# Nanobody substitutions against a RelE/ParE family toxin

The target was a type II toxin-antitoxin system RelE/ParE family toxin.

Target sequence: MIVQLSAEAEGDLERIGDYIAKDNPRRALTFVRELREKCMDLALTPEAFPLVSRYERHGIRRCVHGPYLIFYRVAADRVLIVQVLHGAMDYAPLLFA

Starting nanobody, numbered sequentially rather than by an antibody scheme: EVQLVESGGGLVQPGGSLRLSCAASGFTFSSTEMSWVRQAPGKGLEWVATISPDGDNTDYVDSVKGRFTISRDNAKKSLYLQMNSLRAEDTAVYYCAAQVPPSPGSYLTIWYRGQGTLVTVSS

Predicted starting complex, target first:
């Protein structure tokens, strides 16, 4: 099973890394690597994580990593990473507009 | 260390009921979202239910809605799954699961699950 990051998710990772790097450049690199590894690991257990509450019909699931949520969808042959957003954001308009 | 120990599985006839328990230790249970996941023979892991840290918000996969109830007792550090109106398709190993940082203040979270408890629904 293939893991595919959307262009939006790739941009999210870059923004997260840039934000952390302002205060801790070394941690920015390791944290972005951890997020990518977490995304890749989703192919091992694609259906083990919850659907987003009240938006279950959209098929988007959430997986926590630190203060961030990895939002993804499971397709027949791949896991599509939709976005990686801070859990404190009002992310429903971005995901379900 | 984070430990999750499931119990309460067994053999039950269709239409029957079972109550699963999960004893948790090694993390702040009362501040952690908890889930049940299951694995049917020859299948991957499937999310079943999730409960918020305070117990006020629950969510379920559609196939178990109205039949299964997730609950928690934060004083006992325990998670429960009441399973009613069981069907053959509910046959699986059931795991309690959580995403927990390995240390306070860590940005890393690790997905933990127990060793599971087998539920067999058969005539």

All structures and effects on binding described here came from computational prediction, not from laboratory measurement.

## Q99D

The first mutant, Q99D in the binder's CDR3, ranked better than the starting design. Glutamine had rested against target F49 and V64 and hydrogen-bonded to the V64 backbone. Aspartate kept only the packing against V64 but added a salt bridge to target K38. Pairing a negative side chain with this lysine probably outweighed the lost contacts. Q99D was carried forward.

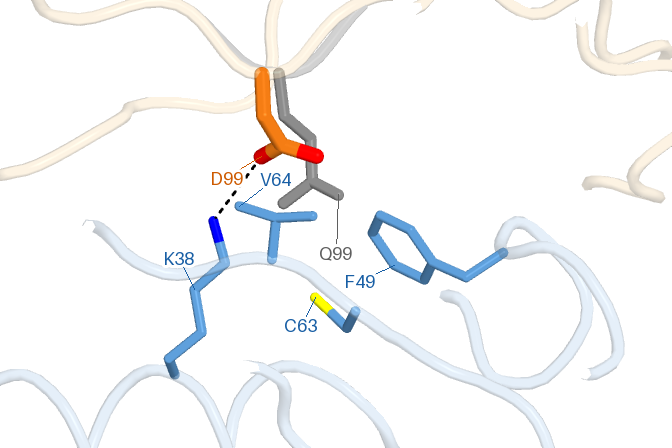
Q99D near target K38, F49, C63 and V64, with the old side chain in gray, the new one in orange and target residues in blue. Dashes in these pictures mark polar contacts in a single prediction; the text follows the consensus of the predictions, so the two can differ.

## E33W/Y107F/L108K

Computed binding went down sharply with E33W/Y107F/L108K. In the best design so far, E33 in CDR1 formed a salt bridge with target R62. In CDR3, Y107 lay against target F31 and P67, and L108 against target E34 and H65. The mutant could not be placed reliably on the target, so its contacts were unknown and no single substitution could be blamed.

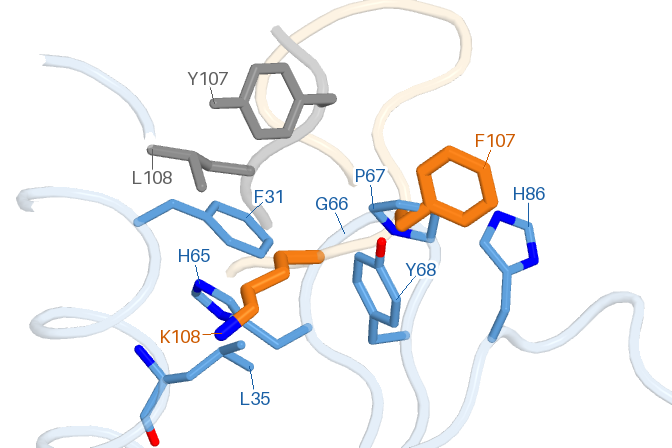
Y107F/L108K overlaid on the earlier design's pose, with target residues including F31, H65 and P67.

## E33W/W111L

The E33W/W111L mutant came out far behind in the prediction. It removed the charge that paired with target R62 and shrank the CDR3 side chain that covered target A48 and F49. No dependable arrangement of the complex emerged. Losing either the salt bridge or the broad aromatic surface could have been responsible.

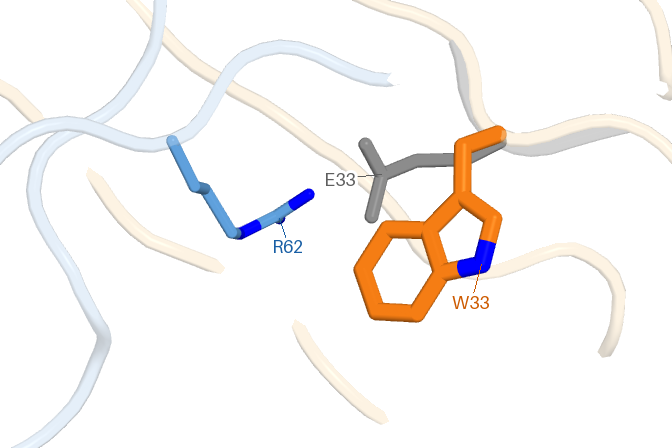
E33W overlaid on the earlier design's pose, beside target R62.

## D99E/Y107R/T109A

Three CDR3 substitutions, D99E/Y107R/T109A, together ranked far worse. E99 kept the salt bridge to target K38 and the contact with V64, adding contact with F49 and a hydrogen bond to the V64 backbone. R107 only grazed target R27, F31, H65 and G66, whereas tyrosine had packed against F31 and P67. A109 lost threonine's hydrogen bond to the target G66 backbone, although its own backbone bonded to K38. The cost may have come from that lost bond or from a positive charge near R27, but neither was tested alone.

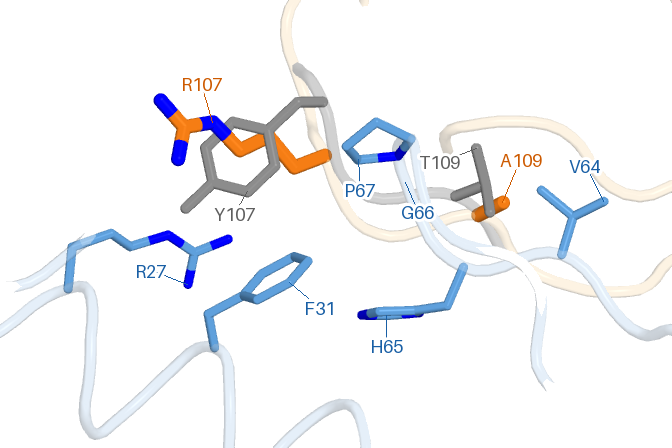
Y107R/T109A with target R27, F31 and V64 through P67.

## E33Q/T109F/W111M

E33Q/T109F/W111M was expected to be a much weaker binder, and its position on the target was uncertain. Glutamine lacked the charge for a salt bridge with target R62, phenylalanine lacked the hydroxyl for a bond to target G66, and methionine offered no ring to target A48 and F49. Their separate effects could not be resolved.

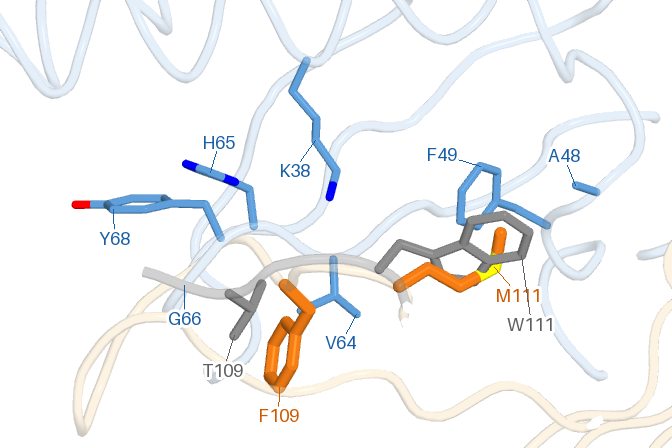
T109F/W111M superimposed on the earlier design's pose, with target residues including K38, A48, F49 and G66.

## D99R/T109V

The pair D99R/T109V underperformed badly in silico, yielding no trustworthy complex. Arginine reversed the charge that had faced target K38. Valine resembled threonine in shape but could not make its side-chain hydrogen bond to target G66. Repulsion and a missing polar contact were both plausible causes.

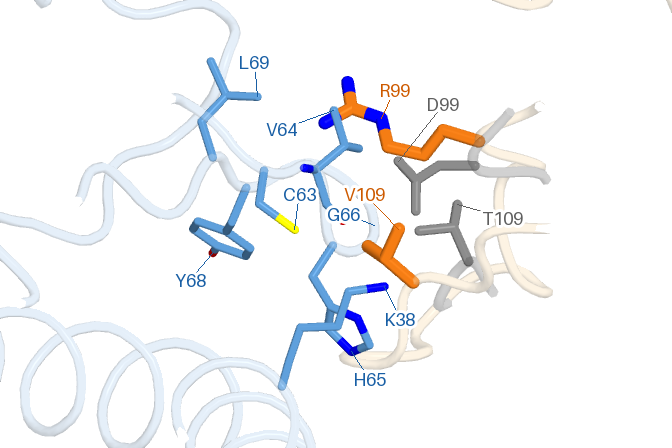
D99R/T109V superimposed on the earlier design's pose, with target residues including K38, V64 and G66.

## D99I

On its own, D99I ranked far worse than the best design so far. Aspartate had paired with target K38 while touching V64, whereas the isoleucine mutant had no reliable placement. Although target F49 and V64 offered a hydrophobic surface nearby, this position apparently needed a polar partner for the lysine.

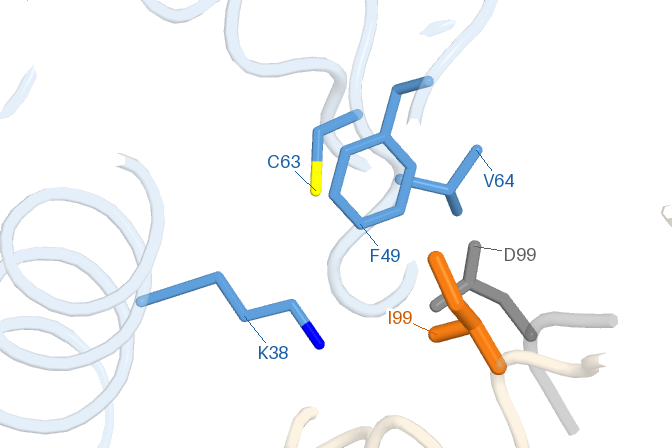
D99I with target K38, F49, C63 and V64.

## T32I/D56S

Computed binding went up with T32I/D56S, in the binder's CDR1 and CDR2 respectively. Neither position touched the target consistently before or after, so the contacts did not explain the gain, and neither substitution could be credited alone. Both were carried forward with Q99D.

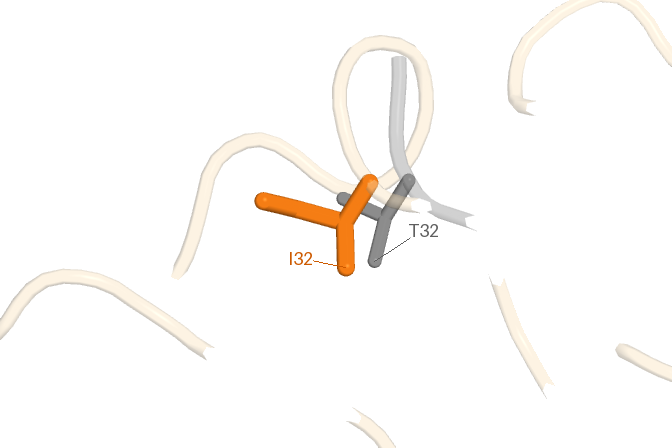
T32I, with no target residue close enough to be drawn.

## Y107V

The Y107V mutant came out behind in the prediction. Valine sat against target F31 and P67, as tyrosine had done from this CDR3 position. With the same partners before and after, the contacts gave no clear reason for the decline. Branching close to the backbone may have suited the loop poorly.

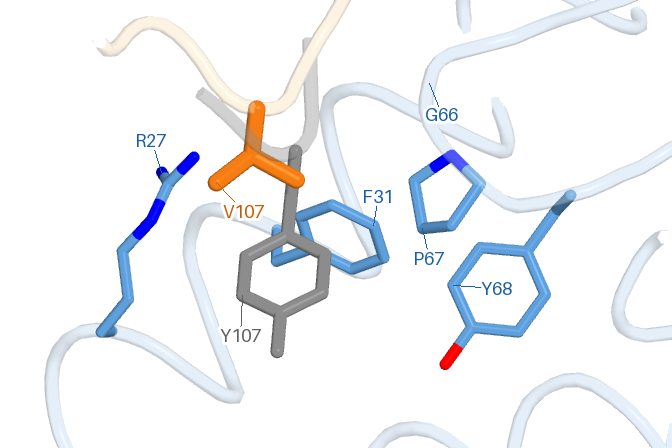
Y107V with target R27, F31, G66, P67 and Y68.

## E33L/Y107F/T109F

With E33L/Y107F/T109F, computed binding fell steeply, and the prediction did not settle on a credible complex. Leucine removed the acidic partner of target R62, F107 dropped the hydroxyl from the ring beside target F31 and P67, and F109 replaced the hydrogen-bond donor to target G66 with a bulky ring. All three made the surface less polar, but their individual costs were unknown.

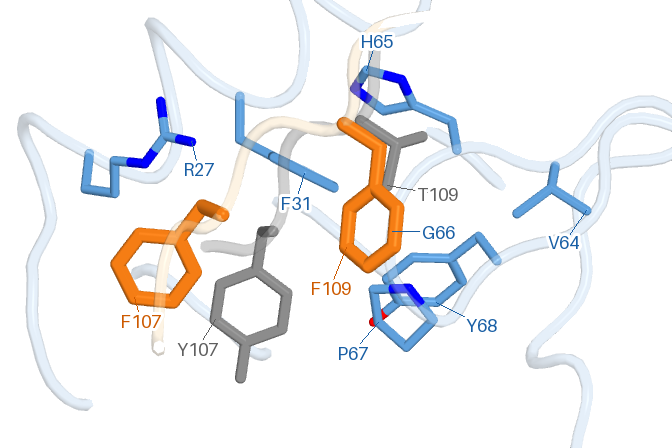
Y107F/T109F placed on the earlier design's pose, with target residues including F31, G66 and P67.

## D59K

A charge reversal in CDR2, D59K, ranked far worse. Aspartate had touched target S53 and sat near the similarly charged target E56, so lysine might have seemed a natural fit. It kept the S53 contact but ended up near the positive target R62. The new repulsion was probably more costly than the old, perhaps because R62 was also the partner of binder E33.

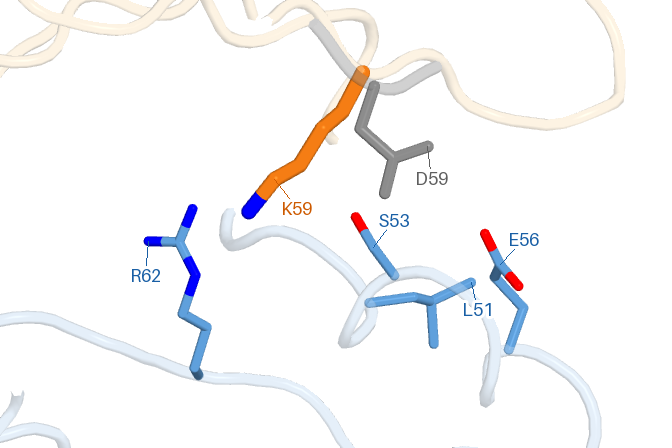
D59K with target L51, S53, E56 and R62.

## E33V

The single mutant E33V was expected to be a far weaker binder. A short hydrophobic side chain could not replace glutamate's salt bridge to target R62, and no reliable binding geometry was found. Changing E33 alone was thus enough for a large predicted loss, which suggested that it had also contributed in the earlier combinations.

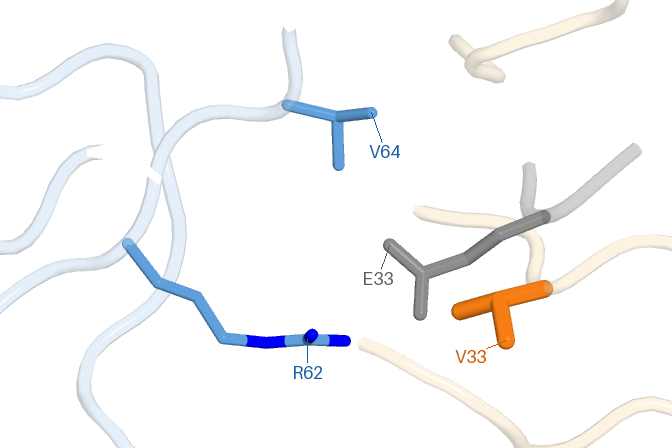
E33V with target R62 and V64.

## D99N

D99N underperformed the best design so far in silico. Asparagine, nearly the same size as aspartate, stayed against target V64 but met K38 through a hydrogen bond instead of a salt bridge. Together with the glutamine and isoleucine results, this suggested an order of preference at binder position 99: acidic, then neutral polar, then hydrophobic.

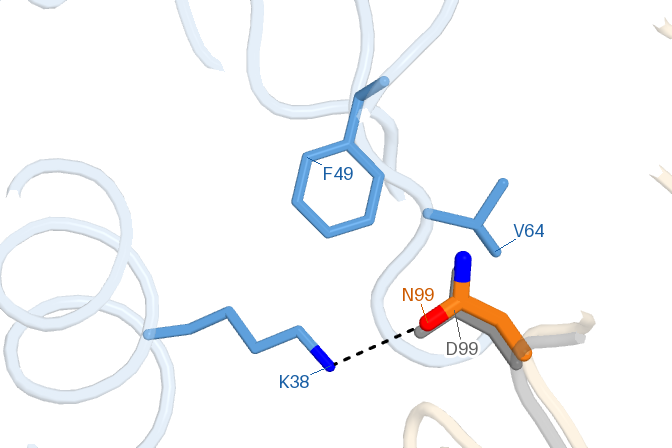
D99N with target K38, F49 and V64.

## L108Y

L108Y, in CDR3, came out ahead in the prediction. In the best design so far, leucine only brushed target R27, E34, H65 and G66. Tyrosine settled against E34 and H65, probably because its larger side chain reached this polar surface more fully. L108Y was carried forward with T32I/D56S/Q99D.

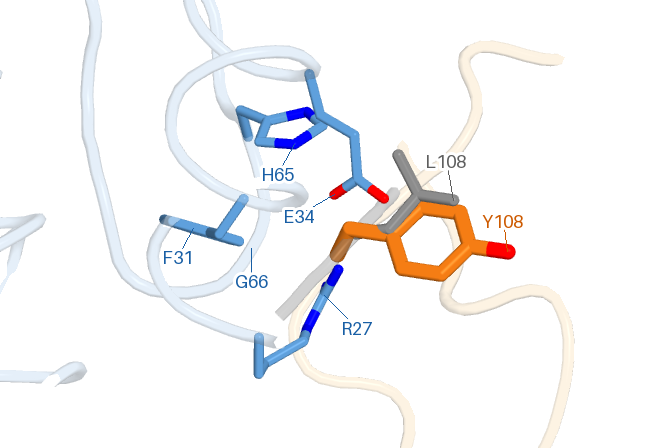
L108Y with target R27, F31, E34, H65 and G66.

## Y107H

Computed binding was essentially unchanged by Y107H, which was not kept. With Y108 now beside it, binder Y107 packed only against target F31. Histidine made just glancing contact with target R27, F31, G66 and P67, suggesting that tyrosine's packing had contributed little in this background.

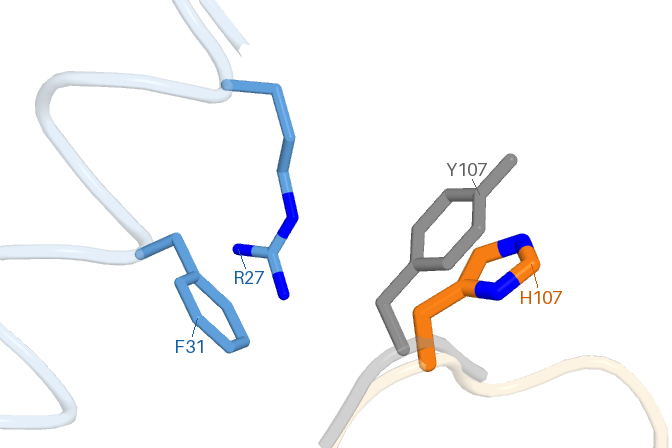
Y107H with target R27 and F31.

## W111E

The W111E mutant fell far behind in the prediction. Tryptophan had covered target A48 and F49, while glutamate retained only F49. Elsewhere, binder D99 lost its salt bridge to target K38, and binder T109 its hydrogen bond to the target G66 backbone. The large ring therefore seemed both to suit this nonpolar patch and to help position the rest of CDR3.

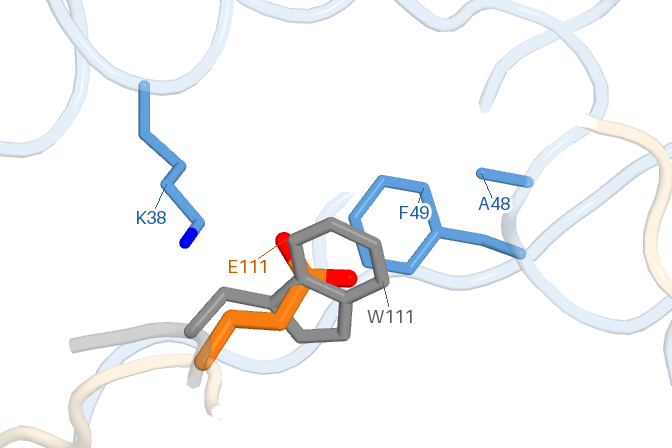
W111E with target K38, A48 and F49.

## E33D

E33D ranked far worse than the best design so far. Aspartate preserved the negative charge but made only marginal contact with target R62, where glutamate had formed a salt bridge. A new bridge between binder framework K65 and target E56 did not compensate. Being one methylene shorter apparently left the acid unable to reach its partner properly.

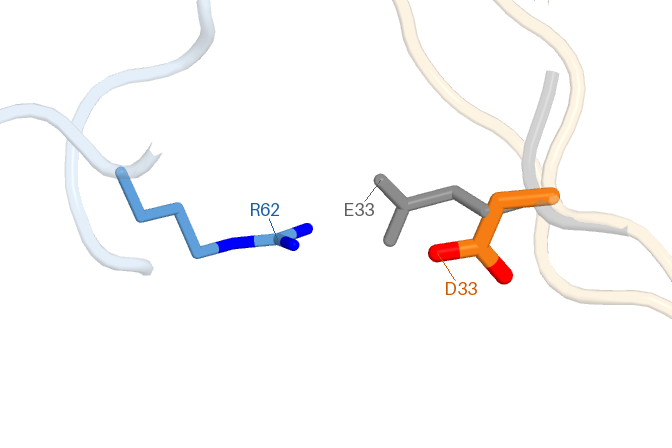
E33D with target R62.

## Y107G

The Y107G mutant ranked about level with the best design so far and was not retained. Removing the side chain exchanged packing against target F31 for faint contact with target R27, F31, G66 and P67. As with histidine, tyrosine appeared dispensable. Lost bulk alone was therefore an unlikely explanation for valine's decline, although valine had been tested before L108Y.

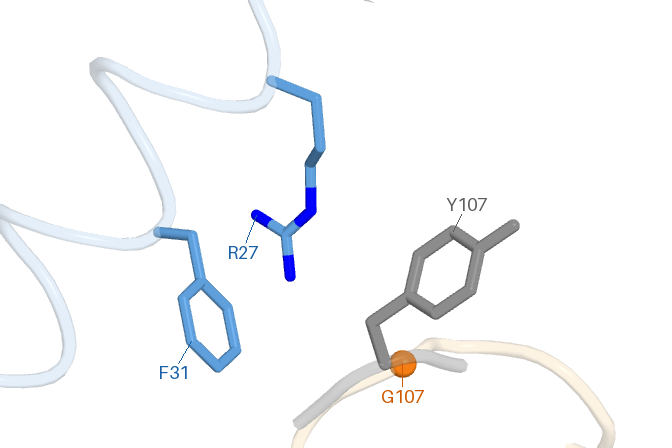
Y107G with target R27 and F31.

## D99E/Y107M/Y108S

D99E/Y107M/Y108S was expected to be a stronger binder, and all three substitutions were kept. E99 preserved the salt bridge to target K38 and the contact with V64. M107 lay against both target F31 and P67, where tyrosine had met only F31. S108 traded packing against target E34 and H65 for hydrogen bonds to R27 and E34, and binder T109 gained a backbone hydrogen bond to target K38.

A flexible hydrophobic chain and a small hydroxyl plausibly suited their respective surfaces, but no substitution was isolated. D99E had also appeared in a mutant that ranked far worse, so its own effect remained uncertain.

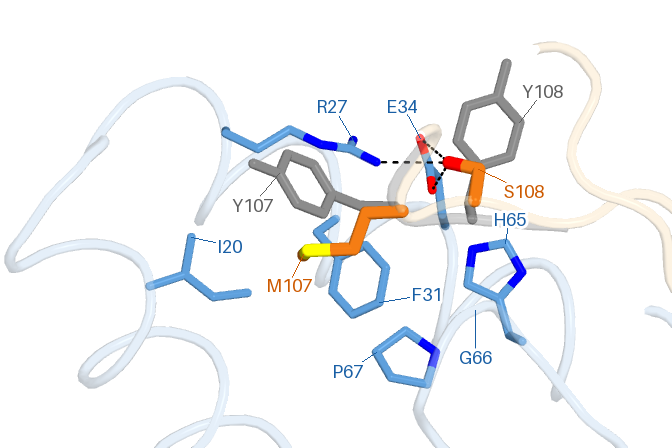
Y107M/Y108S with target I20, R27, F31, E34, H65, G66 and P67.

## The design carrying T32I/D56S/Q99E/Y107M/L108S

The best design overall differed from the start by T32I/D56S/Q99E/Y107M/L108S. It ranked far better than the starting nanobody, and its interface was predicted with confidence.

Final sequence: EVQLVESGGGLVQPGGSLRLSCAASGFTFSSIEMSWVRQAPGKGLEWVATISPDGSNTDYVDSVKGRFTISRDNAKKSLYLQMNSLRAEDTAVYYCAAEVPPSPGSMSTIWYRGQGTLVTVSS

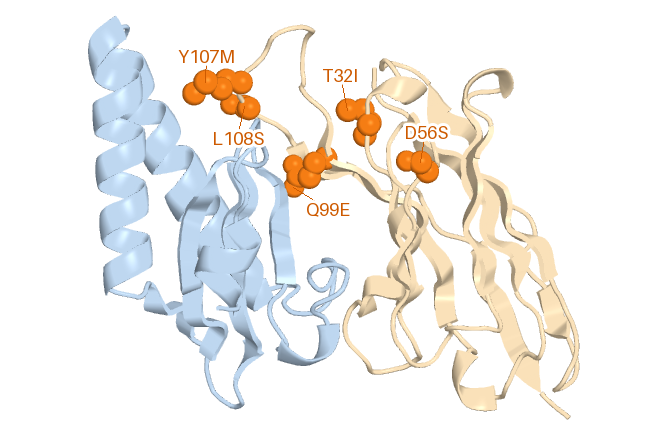
The whole final complex, with the target in pale blue, the binder in pale orange and side chains that differ from the start as orange spheres.

## What the predictions favored

The predictions favored two acidic binder residues facing basic target residues. Position 33 needed glutamate opposite R62, with even aspartate falling short. Position 99 accepted aspartate or, in the final combination, glutamate opposite K38. The final design also paired binder K65 with target E56.

Binder W111 covered the target's nonpolar A48 and F49. Beside it, framework L45 lay against target T45 and A48, while framework W47 contacted target A48 through L51 and shared a backbone hydrogen bond with target E47. Neither framework residue was varied.

The binder's CDR3 allowed more freedom at 107, where tyrosine, histidine and glycine ranked alike and methionine belonged to the best combination. At 108, the favored designs carried tyrosine for packing or serine for hydrogen bonds to target R27 and E34. Binder T109 hydrogen-bonded to target K38, H65 and G66 in the final design and seemed worth keeping, although it was only ever replaced alongside other substitutions.

On the binder, the predictions argued against shortening or neutralizing E33, removing the negative charge at 99, and introducing lysine at 59, valine at 107 or glutamate at 111.